# Mutating a minibinder against a Nocardiaceae helix-turn-helix regulator

## The starting design and how it sits

The target is a helix-turn-helix transcriptional regulator from Nocardiaceae, and the binder is a 66-residue miniprotein. Every structure and every reported effect on binding is a computational prediction, not an experimental measurement.

Target sequence: MATRTKKNRPPTRRKEVWMRVKDGGQIRRWRKQKHFSQRELAYLVRRTQSTIYLIETGKLTSITEDLGVAIAARLDVPWEDLFDAHEVEFMPAVAHAARSKSQPISA

Starting binder: QNIFFAFLSKREAEYILRIIQYLLESGRLSPSEARFIDTAIDILARYMRLNGLLNDDDDDDDDDDQ

Backbone model:
């Protein structure tokens, strides 16, 4: 029974996520299909037009998860279609020397 | 107006953009530090556009989708 599952227990999930833009031209195509200017899309995701330009032209390919999710949401496209997520574990030395890899059971 | 030494070259700006991306890829940033990455990218991208360091021929051409 989960009477006292965990208290003050450290969630060992210290994963940072960044996203790789698969193809900036795809993002440009979806933006145009939604009839968004670069400026309008940038406004919707709280960035600058120039940042959208860098993404669409391939000069900026590694972005934060927050930005990637926001872009996908505004284009009404699953983020997995536009980006590859890369999990980077917070790397104290113990992360690769851990003796137990038990994972929490979740439904 | 004094523009001497006040701006980065295209190569320098691209190098800084790569460093920012490298920091993001390193996995050493907290969530709040990652938010600064977003701000840094925005500042740098605006700087590059304002100083002609981006290719204009691929600029936004939204006139045809209005």
């Amino acid at each position: 029974m989960a009477t006292r599952t965990k208290k003050n227990r450290p969630p060992t999930r210290r994963k940072e996520v960044w996203m790789r833009v698969k193809d900036g031209g795809q993002i440009r195509r979806w933006r145009k299909q939604k009839h968004f200017s670069q400026r309008e899309l940038a406004y919707l995701v709280r960035r600058t037009q120039s940042t959208i330009y860098l993404i669409e032209t391939g000069k900026l390919t590694s972005i934060t998860e927050d930005l990637g999710v926001a872009i996908a949401a505004r284009l009404d496209v699953p983020w997995e279609d536009l980006f590859d997520a890369h999990e980077v574990e917070f790397m104290p030395a113990v992360a690769h020397a851990a003796r137990s890899k038990s994972q929490p059971i979740s439904a | 107006q004094n523009i001497f030494f006040a701006f980065l070259s295209k190569r320098e700006a691209e190098y800084i953009l790569r460093i920012i991306q490298y920091l993001l890829e390193s996995g050493r940033l907290s969530p709040s530090e990652a938010r600064f990455i977003d701000t840094a990218i925005d500042i740098l991208a605006r700087y590059m556009r304002l100083n002609g360091l981006l290719n204009d021929d691929d600029d936004d051409d939204d006139d045809d989708d209005q």

The binder presents two helices and an acidic tail. On helix 1, Gln21 hydrogen-bonds to the backbone of target Thr61 and Ser62, Leu24 rests against target Trp18, Ser62, Ile63 and Thr64, and Glu25 forms a salt bridge with target Arg20. On helix 2, Asp38 and Asp42 both pair with target Arg47, while Ile41 lies against target Leu60. Beyond the helices, binder Leu54 and Asp58 touch target Tyr53, and Asp62 reaches target Arg31.

Each variant is made from the best design so far, called the parent, and compared with it.

## Glutamate 14 to glutamine and aspartate 61 to glutamate

This pair is expected to leave binding about the same. Binder position 14, on helix 1, only grazes target Lys59 with either side chain, and tail position 61 finds no lasting partner with either acid. A salt bridge appears between binder Arg35 and target Asp66 without evident benefit, and the parent stays.

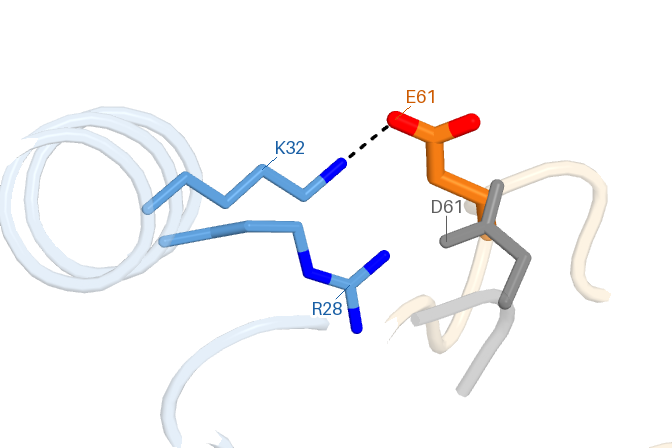
Aspartate 61 to glutamate near target Arg28 and Lys32, with the old binder laid onto the new pose, the old side chain gray, the new one orange and target residues blue. Here and below, any dashes link polar atoms that lie close in one sampled model; the text follows the consensus of the predictions, so the two can differ.

## Aspartate 38 to glutamate

Lengthening this helix 2 acid makes little predicted difference. Like aspartate, glutamate forms a salt bridge with target Arg47 and a hydrogen bond with target Thr64. Its backbone gains a hydrogen bond to that arginine, while binder Pro31 loses touch with target Glu16. The site seems to accept either length of acid, and Asp38 is retained.

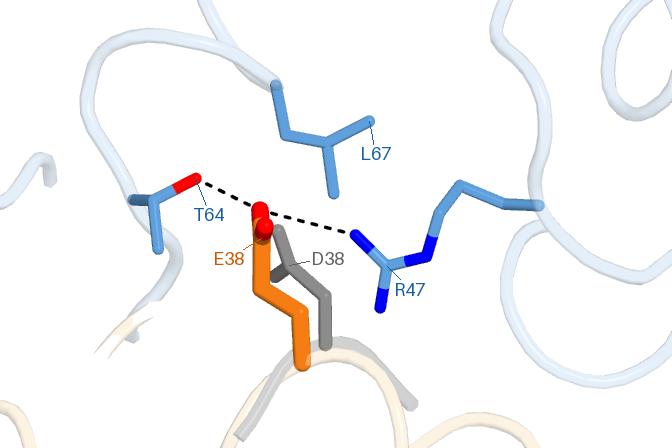
Aspartate 38 to glutamate, with target Arg47, Thr64 and Leu67.

## Glutamine 21 to tyrosine and glycine 27 to tyrosine

These mutations are expected to hurt badly, and the variant cannot be placed on the target with confidence. In the parent, Gln21 lies against target Leu60 and Ser62 and hydrogen-bonds to the target backbone, while Gly27, in the loop after helix 1, skims target Val88, Glu89 and Phe90. A bulky ring might disrupt the amide's bonds or strain the glycine turn, but the two effects cannot be separated. Neither tyrosine is kept.

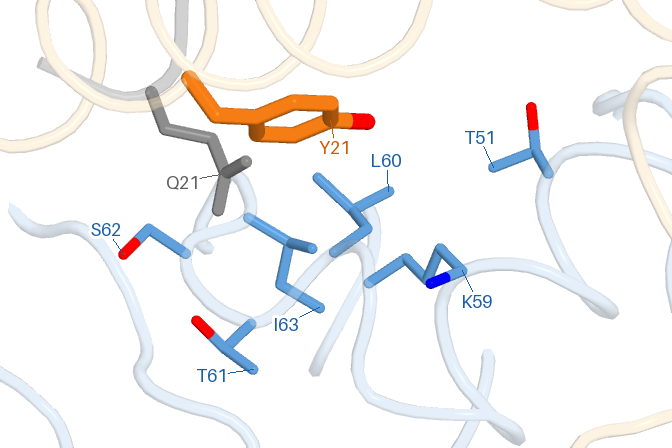
Glutamine 21 to tyrosine, laid onto the parent's pose beside target Thr51 and Lys59 through Ile63.

## Asparagine 55 to aspartate and aspartate 57 to phenylalanine

Together, these tail mutations are expected to help. Neither original residue holds a steady contact. Now the backbone of binder Asp55 hydrogen-bonds to target Tyr53, and Phe57 settles against target Gln49 and Tyr53. An aromatic ring plausibly covers this surface better than a small, water-loving acid does, although the gain belongs to the pair. This variant becomes the parent.

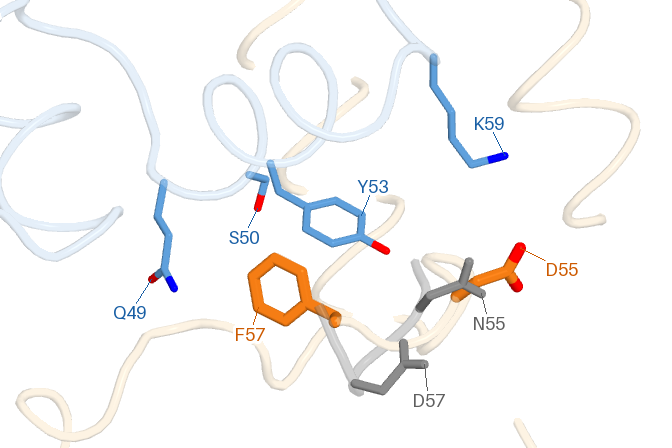
Aspartate 57 to phenylalanine and asparagine 55 to aspartate, with the old binder laid onto the new pose near target Gln49, Ser50, Tyr53 and Lys59.

## Proline 31 to arginine

No appreciable change in binding is predicted. Near the start of helix 2, the proline's contact with target Glu16 gives way to a salt bridge between the arginine and target Asp66. Binder Asp42 and Asp56 also pick up hydrogen bonds, to target Thr48 and Tyr53 respectively. Exposed salt bridges often yield little because water competes for both charges, which may apply here. The parent is unchanged.

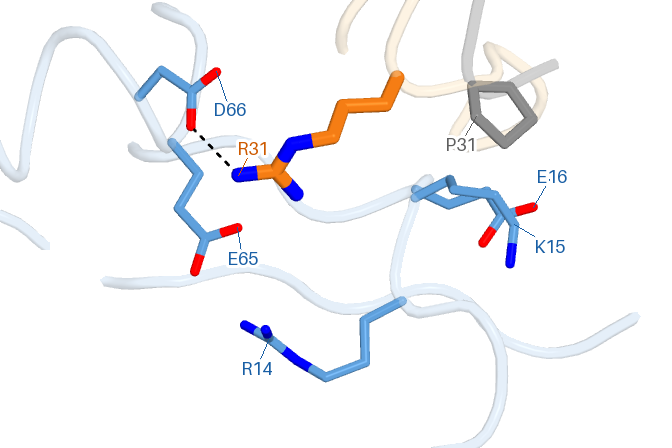
Proline 31 to arginine, with target Arg14, Lys15, Glu16, Glu65 and Asp66.

## Leucine 17 to lysine and isoleucine 37 to tryptophan

The prediction is that this combination hurts severely. On helix 1, Leu17 leans on target Lys59, whereas lysine hydrogen-bonds to that residue's backbone. On helix 2, Ile37 touches target Thr64, whereas tryptophan makes no lasting contact. Binder Glu14 and Gln21 lose their bonds to target Lys59, and new ones from binder Asp42 and Asp56 do not compensate. Lost nonpolar packing or a positive charge beside the target lysine could be responsible. Both mutations are dropped.

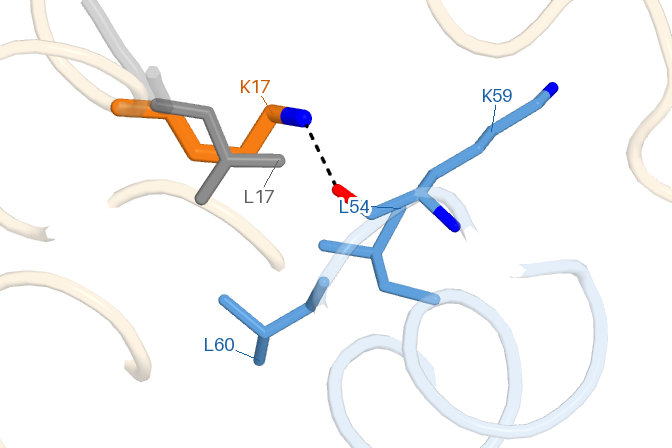
Leucine 17 to lysine, with target Leu54, Lys59 and Leu60.

## Aspartate 59 to proline

Proline at this tail position is expected to help. The aspartate brushes target Arg31, Lys32 and Gln38, and the proline merely brushes target Gln49, so direct contacts do not explain the gain. Proline restricts the backbone and may favor a tail shape that fits the target. It is carried into the new parent.

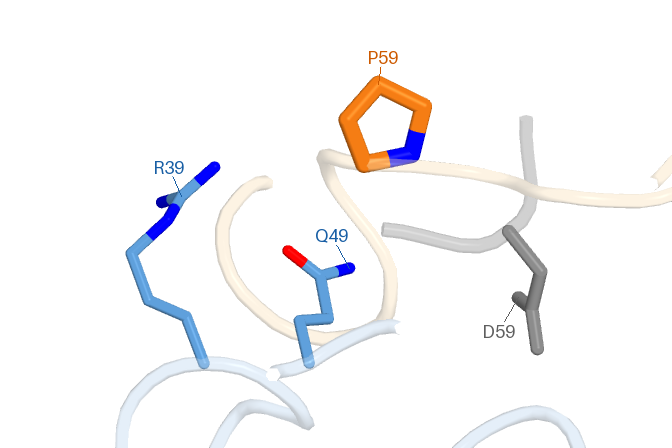
Aspartate 59 to proline near target Arg39 and Gln49, with the old binder laid onto the new pose.

## Leucine 24 to isoleucine

This swap is expected to hurt. Both side chains reach from helix 1 to target Trp18 and Ile63, but isoleucine trades target Thr64 for Ser62. It branches closer to the backbone and may fill the space less well. Added tail contacts with target Ser50 and Tyr53 do not offset the loss, so Leu24 remains.

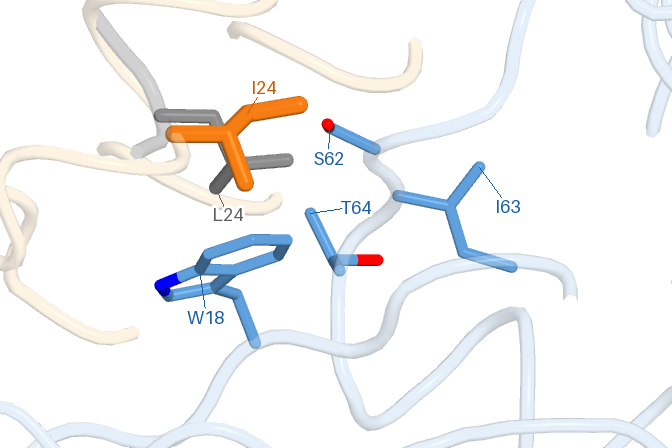
Leucine 24 to isoleucine, with target Trp18, Ser62, Ile63 and Thr64.

## Proline 31 to arginine and arginine 46 to glutamate

This pair is predicted to help. Binder Pro31 touches target Arg14 in the parent, and its replacement only skims target Glu16. Farther along helix 2, binder Arg46 hardly reaches target Ser50, while glutamate hydrogen-bonds to it and lies against target Thr48.

Arginine at 31 was neutral on an earlier parent, so the glutamate is the likelier contributor. Its carboxylate can accept a bond from the serine hydroxyl and may suit this arginine-rich part of the target. Both mutations go forward.

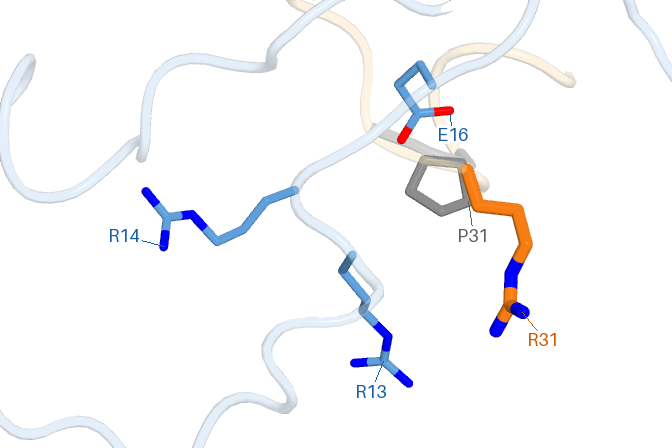
Proline 31 to arginine, with target Arg13, Arg14 and Glu16.

## Glutamate 25 to arginine and aspartate 38 to glutamate

Predicted binding holds roughly steady. Arginine at binder position 25 gives up the salt bridge to target Arg20, yet still lies against target Trp18 and Ser62 and hydrogen-bonds to the serine. Glu38 preserves the side-chain bonds to target Arg47 and Thr64, though its backbone bond to the arginine goes. Reach and hydrogen bonding may matter more than charge at 25. The parent stands.

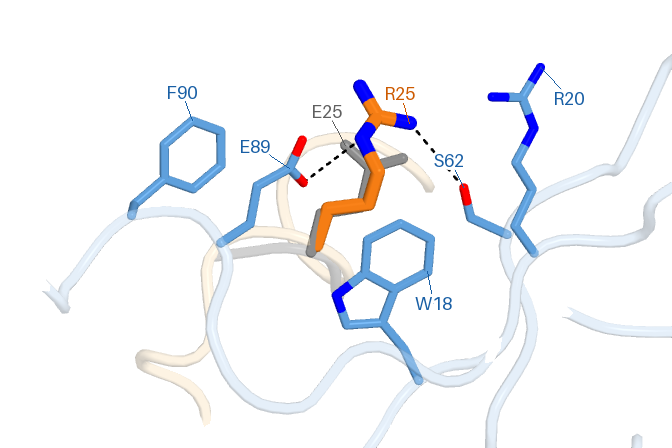
Glutamate 25 to arginine, with target Trp18, Arg20, Ser62, Glu89 and Phe90.

## Leucine 24 to isoleucine and aspartate 42 to glutamine

Here the mutations are expected to hurt a great deal. Ile24 keeps target Trp18 but loses Ile63 and Thr64. Neutral Gln42 still touches target Arg47, but the salt bridge is gone, along with the hydrogen bond to target Thr51 and the contact with Thr48. Losing the charge probably adds to the damage, though both helices are altered at once. The variant is set aside.

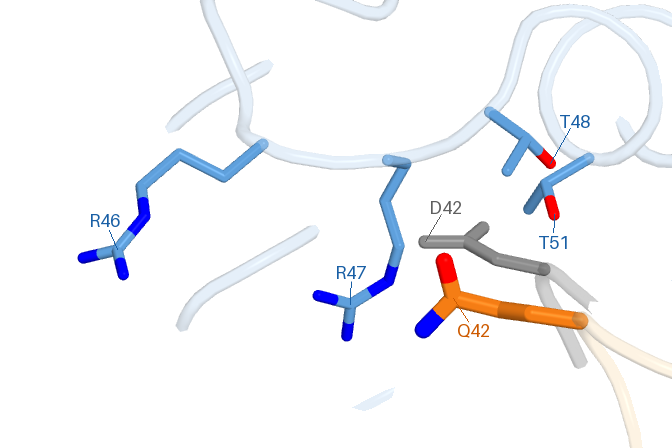
Aspartate 42 to glutamine, with target Arg46, Arg47, Thr48 and Thr51.

## Arginine 28 to lysine and glutamate 46 to glutamine

Making both changes is expected to hurt. Binder Arg28, in the loop between the helices, has only a glancing contact with target Phe90, and lysine has none that lasts. Gln46 loses the hydrogen bond to target Ser50 and sits loosely by Thr48. That looks like the greater loss, since an amide generally accepts hydrogen bonds more weakly than a carboxylate, but it is not isolated. Neither change is adopted.

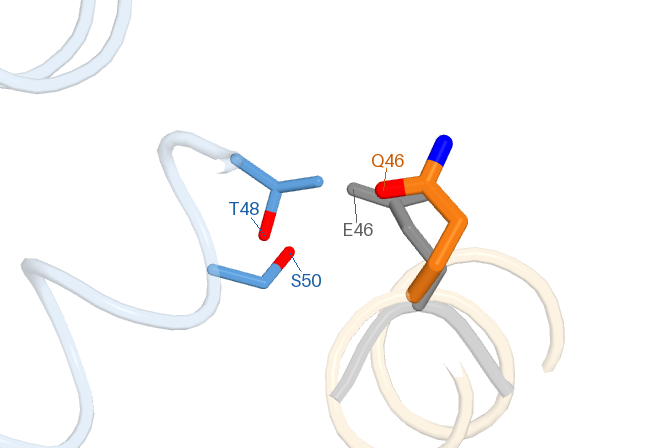
Glutamate 46 to glutamine, with target Thr48 and Ser50.

## Aspartate 56 to glycine

Removing this tail side chain is predicted to be about neutral. Asp56 lies against target Tyr53 and hydrogen-bonds to it, while glycine scarcely meets the ring. Binder Leu54 gains a contact with the target's own Leu54, which may compensate, or the bond may simply be worth little. The parent keeps Asp56.

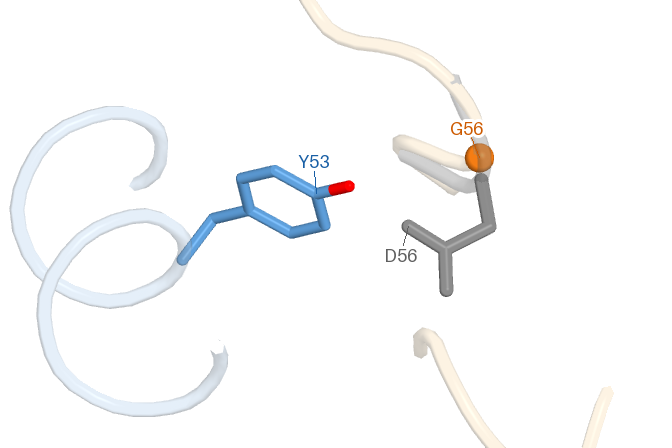
Aspartate 56 to glycine, with target Tyr53.

## Glutamate 46 to leucine

A leucine here is expected to hurt. It cannot hydrogen-bond to target Ser50 and no longer rests on Thr48. Nearby, binder Asp42 gains bonds to target Thr48 but loses its salt bridge with Arg47, and binder Gln21 lets go of the backbone of target Lys59. This single mutation supports the idea that the hydroxyl-lined site prefers an acid, and Glu46 stays.

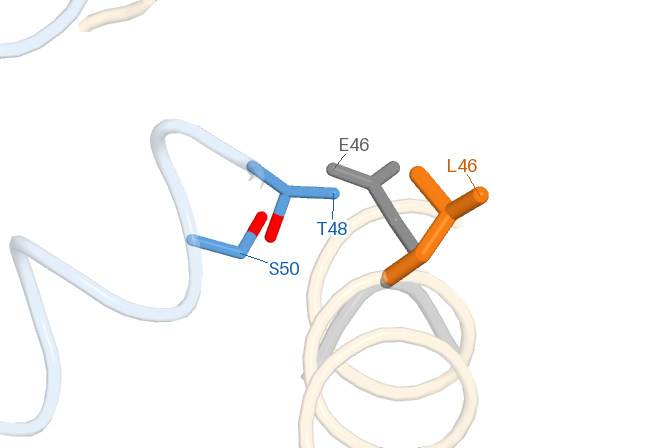
Glutamate 46 to leucine, with target Thr48 and Ser50.

## Leucine 24 to isoleucine and aspartate 38 to glutamate

In combination, these conservative swaps are expected to hurt. Ile24 retains only target Trp18. Glu38 keeps its salt bridge to target Arg47 and hydrogen bond to Thr64, but loses its packing and backbone bond with the arginine. Because glutamate was tolerated before, suspicion falls more on the isoleucine, or on two changes meeting at target Thr64. The parent is retained.

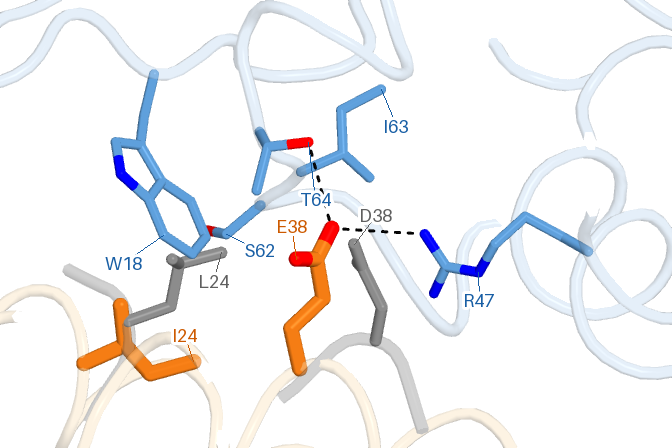
Aspartate 38 to glutamate and leucine 24 to isoleucine, with target Trp18, Arg47, Ser62, Ile63 and Thr64.

## Leucine 24 to isoleucine

On the current parent, this mutation alone leaves predicted binding essentially level. Isoleucine again holds target Trp18 and Ile63 while exchanging Thr64 for Ser62. The same exchange accompanied a loss earlier, so these contacts do not explain the difference. Any penalty seems modest or dependent on context, and with nothing gained, leucine stays.

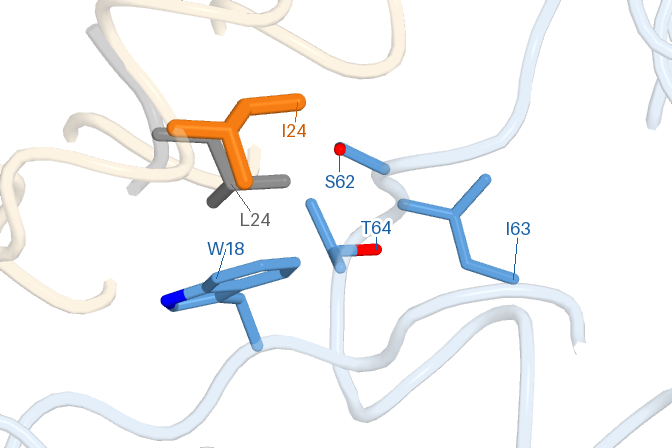
Leucine 24 to isoleucine among target Trp18, Ser62, Ile63 and Thr64.

## Aspartate 42 to glutamate and aspartate 61 to tyrosine

This variant is expected to hurt binding. Glu42 preserves the bonds to target Arg47 and Thr51 and adds hydrogen bonding to Thr48, although binder Asp38 no longer nestles against the arginine. In the parent's tail, Asp61 now forms a salt bridge with target Arg31 and a backbone hydrogen bond with target Gln38. Tyrosine keeps neither, and the backbone of binder Pro59 shifts its bond from target Arg39 to Gln49. A loosened tail is a plausible cause, but is not tested separately. Both aspartates remain.

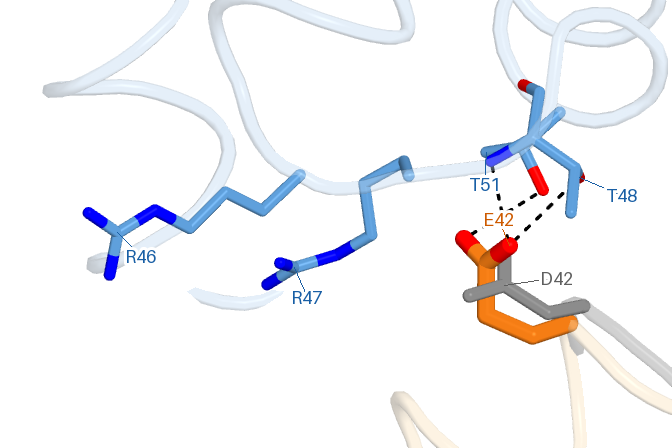
Aspartate 42 to glutamate, with target Arg46, Arg47, Thr48 and Thr51.

## Glutamate 25 to tyrosine and aspartate 56 to phenylalanine

These aromatic substitutions are expected to hurt substantially. Tyr25 still touches target Trp18 but loses both the salt bridge to Arg20 and the hydrogen bond to Ser62. Phe56 only grazes target Tyr53, where the aspartate made a hydrogen bond. Since arginine was tolerated at 25 and glycine at 56, the lost charges alone seem an unlikely cause. Ring bulk or the missing bond to target Ser62 may matter more. The parent is kept.

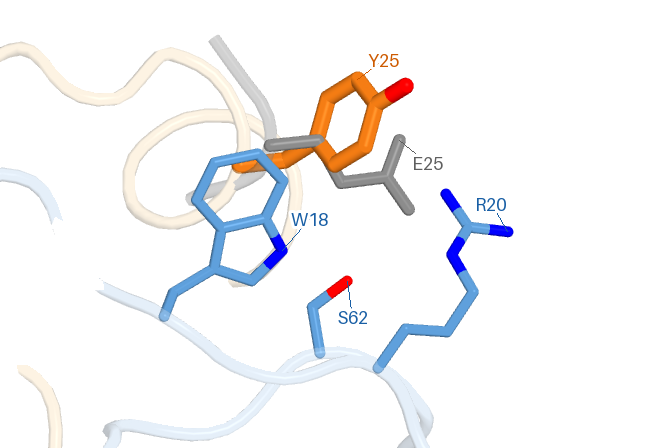
Glutamate 25 to tyrosine, with target Trp18, Arg20 and Ser62.

## The best design

The best design carries five mutations: proline 31 to arginine, arginine 46 to glutamate, asparagine 55 to aspartate, aspartate 57 to phenylalanine and aspartate 59 to proline. It is predicted to bind far better than the starting design, and its interface is modelled with confidence.

Final binder: QNIFFAFLSKREAEYILRIIQYLLESGRLSRSEARFIDTAIDILAEYMRLNGLLDDFDPDDDDDDQ

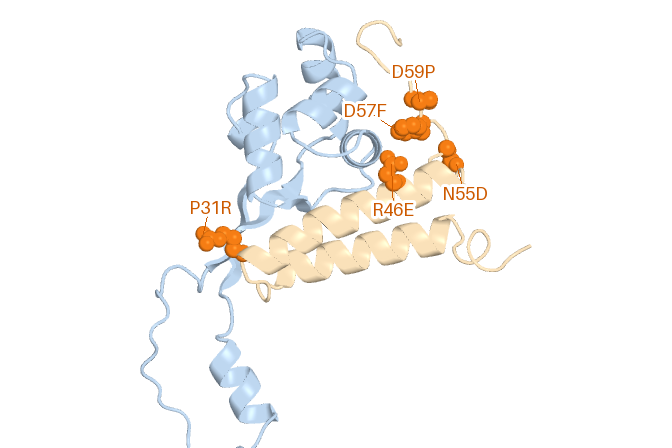
The whole final complex, with the target pale blue, the binder pale orange and the side chains that differ from the start as orange spheres.

## What this target wants from a binder

On helix 1, the predictions favor glutamine at 21 to bond with the backbone of target Lys59, Thr61 and Ser62, and leucine at 24 to cover target Trp18, Ile63 and Thr64. Position 25 appears to want a long, flexible polar side chain that reaches target Ser62.

On helix 2, they favor acids: at 38 and 42 around target Arg47, and at 46 beside target Thr48 and Ser50. Either acid length serves at 38, and position 31 accepts proline or arginine.

In the tail, the favored arrangement has Asp55 together with Phe57, whose ring meets target Gln49 and Tyr53, followed by proline at 59 and an acid at 61 facing target Arg31. The side chain at 56 appears dispensable.

The predictions argue against leucine at 46 and offer no reason to put isoleucine at 24. With less certainty, because the mutations came in pairs, they also discourage neutralizing 42 or 46, putting lysine at 17, and placing bulky aromatics at 21, 25, 27, 37, 56 or 61.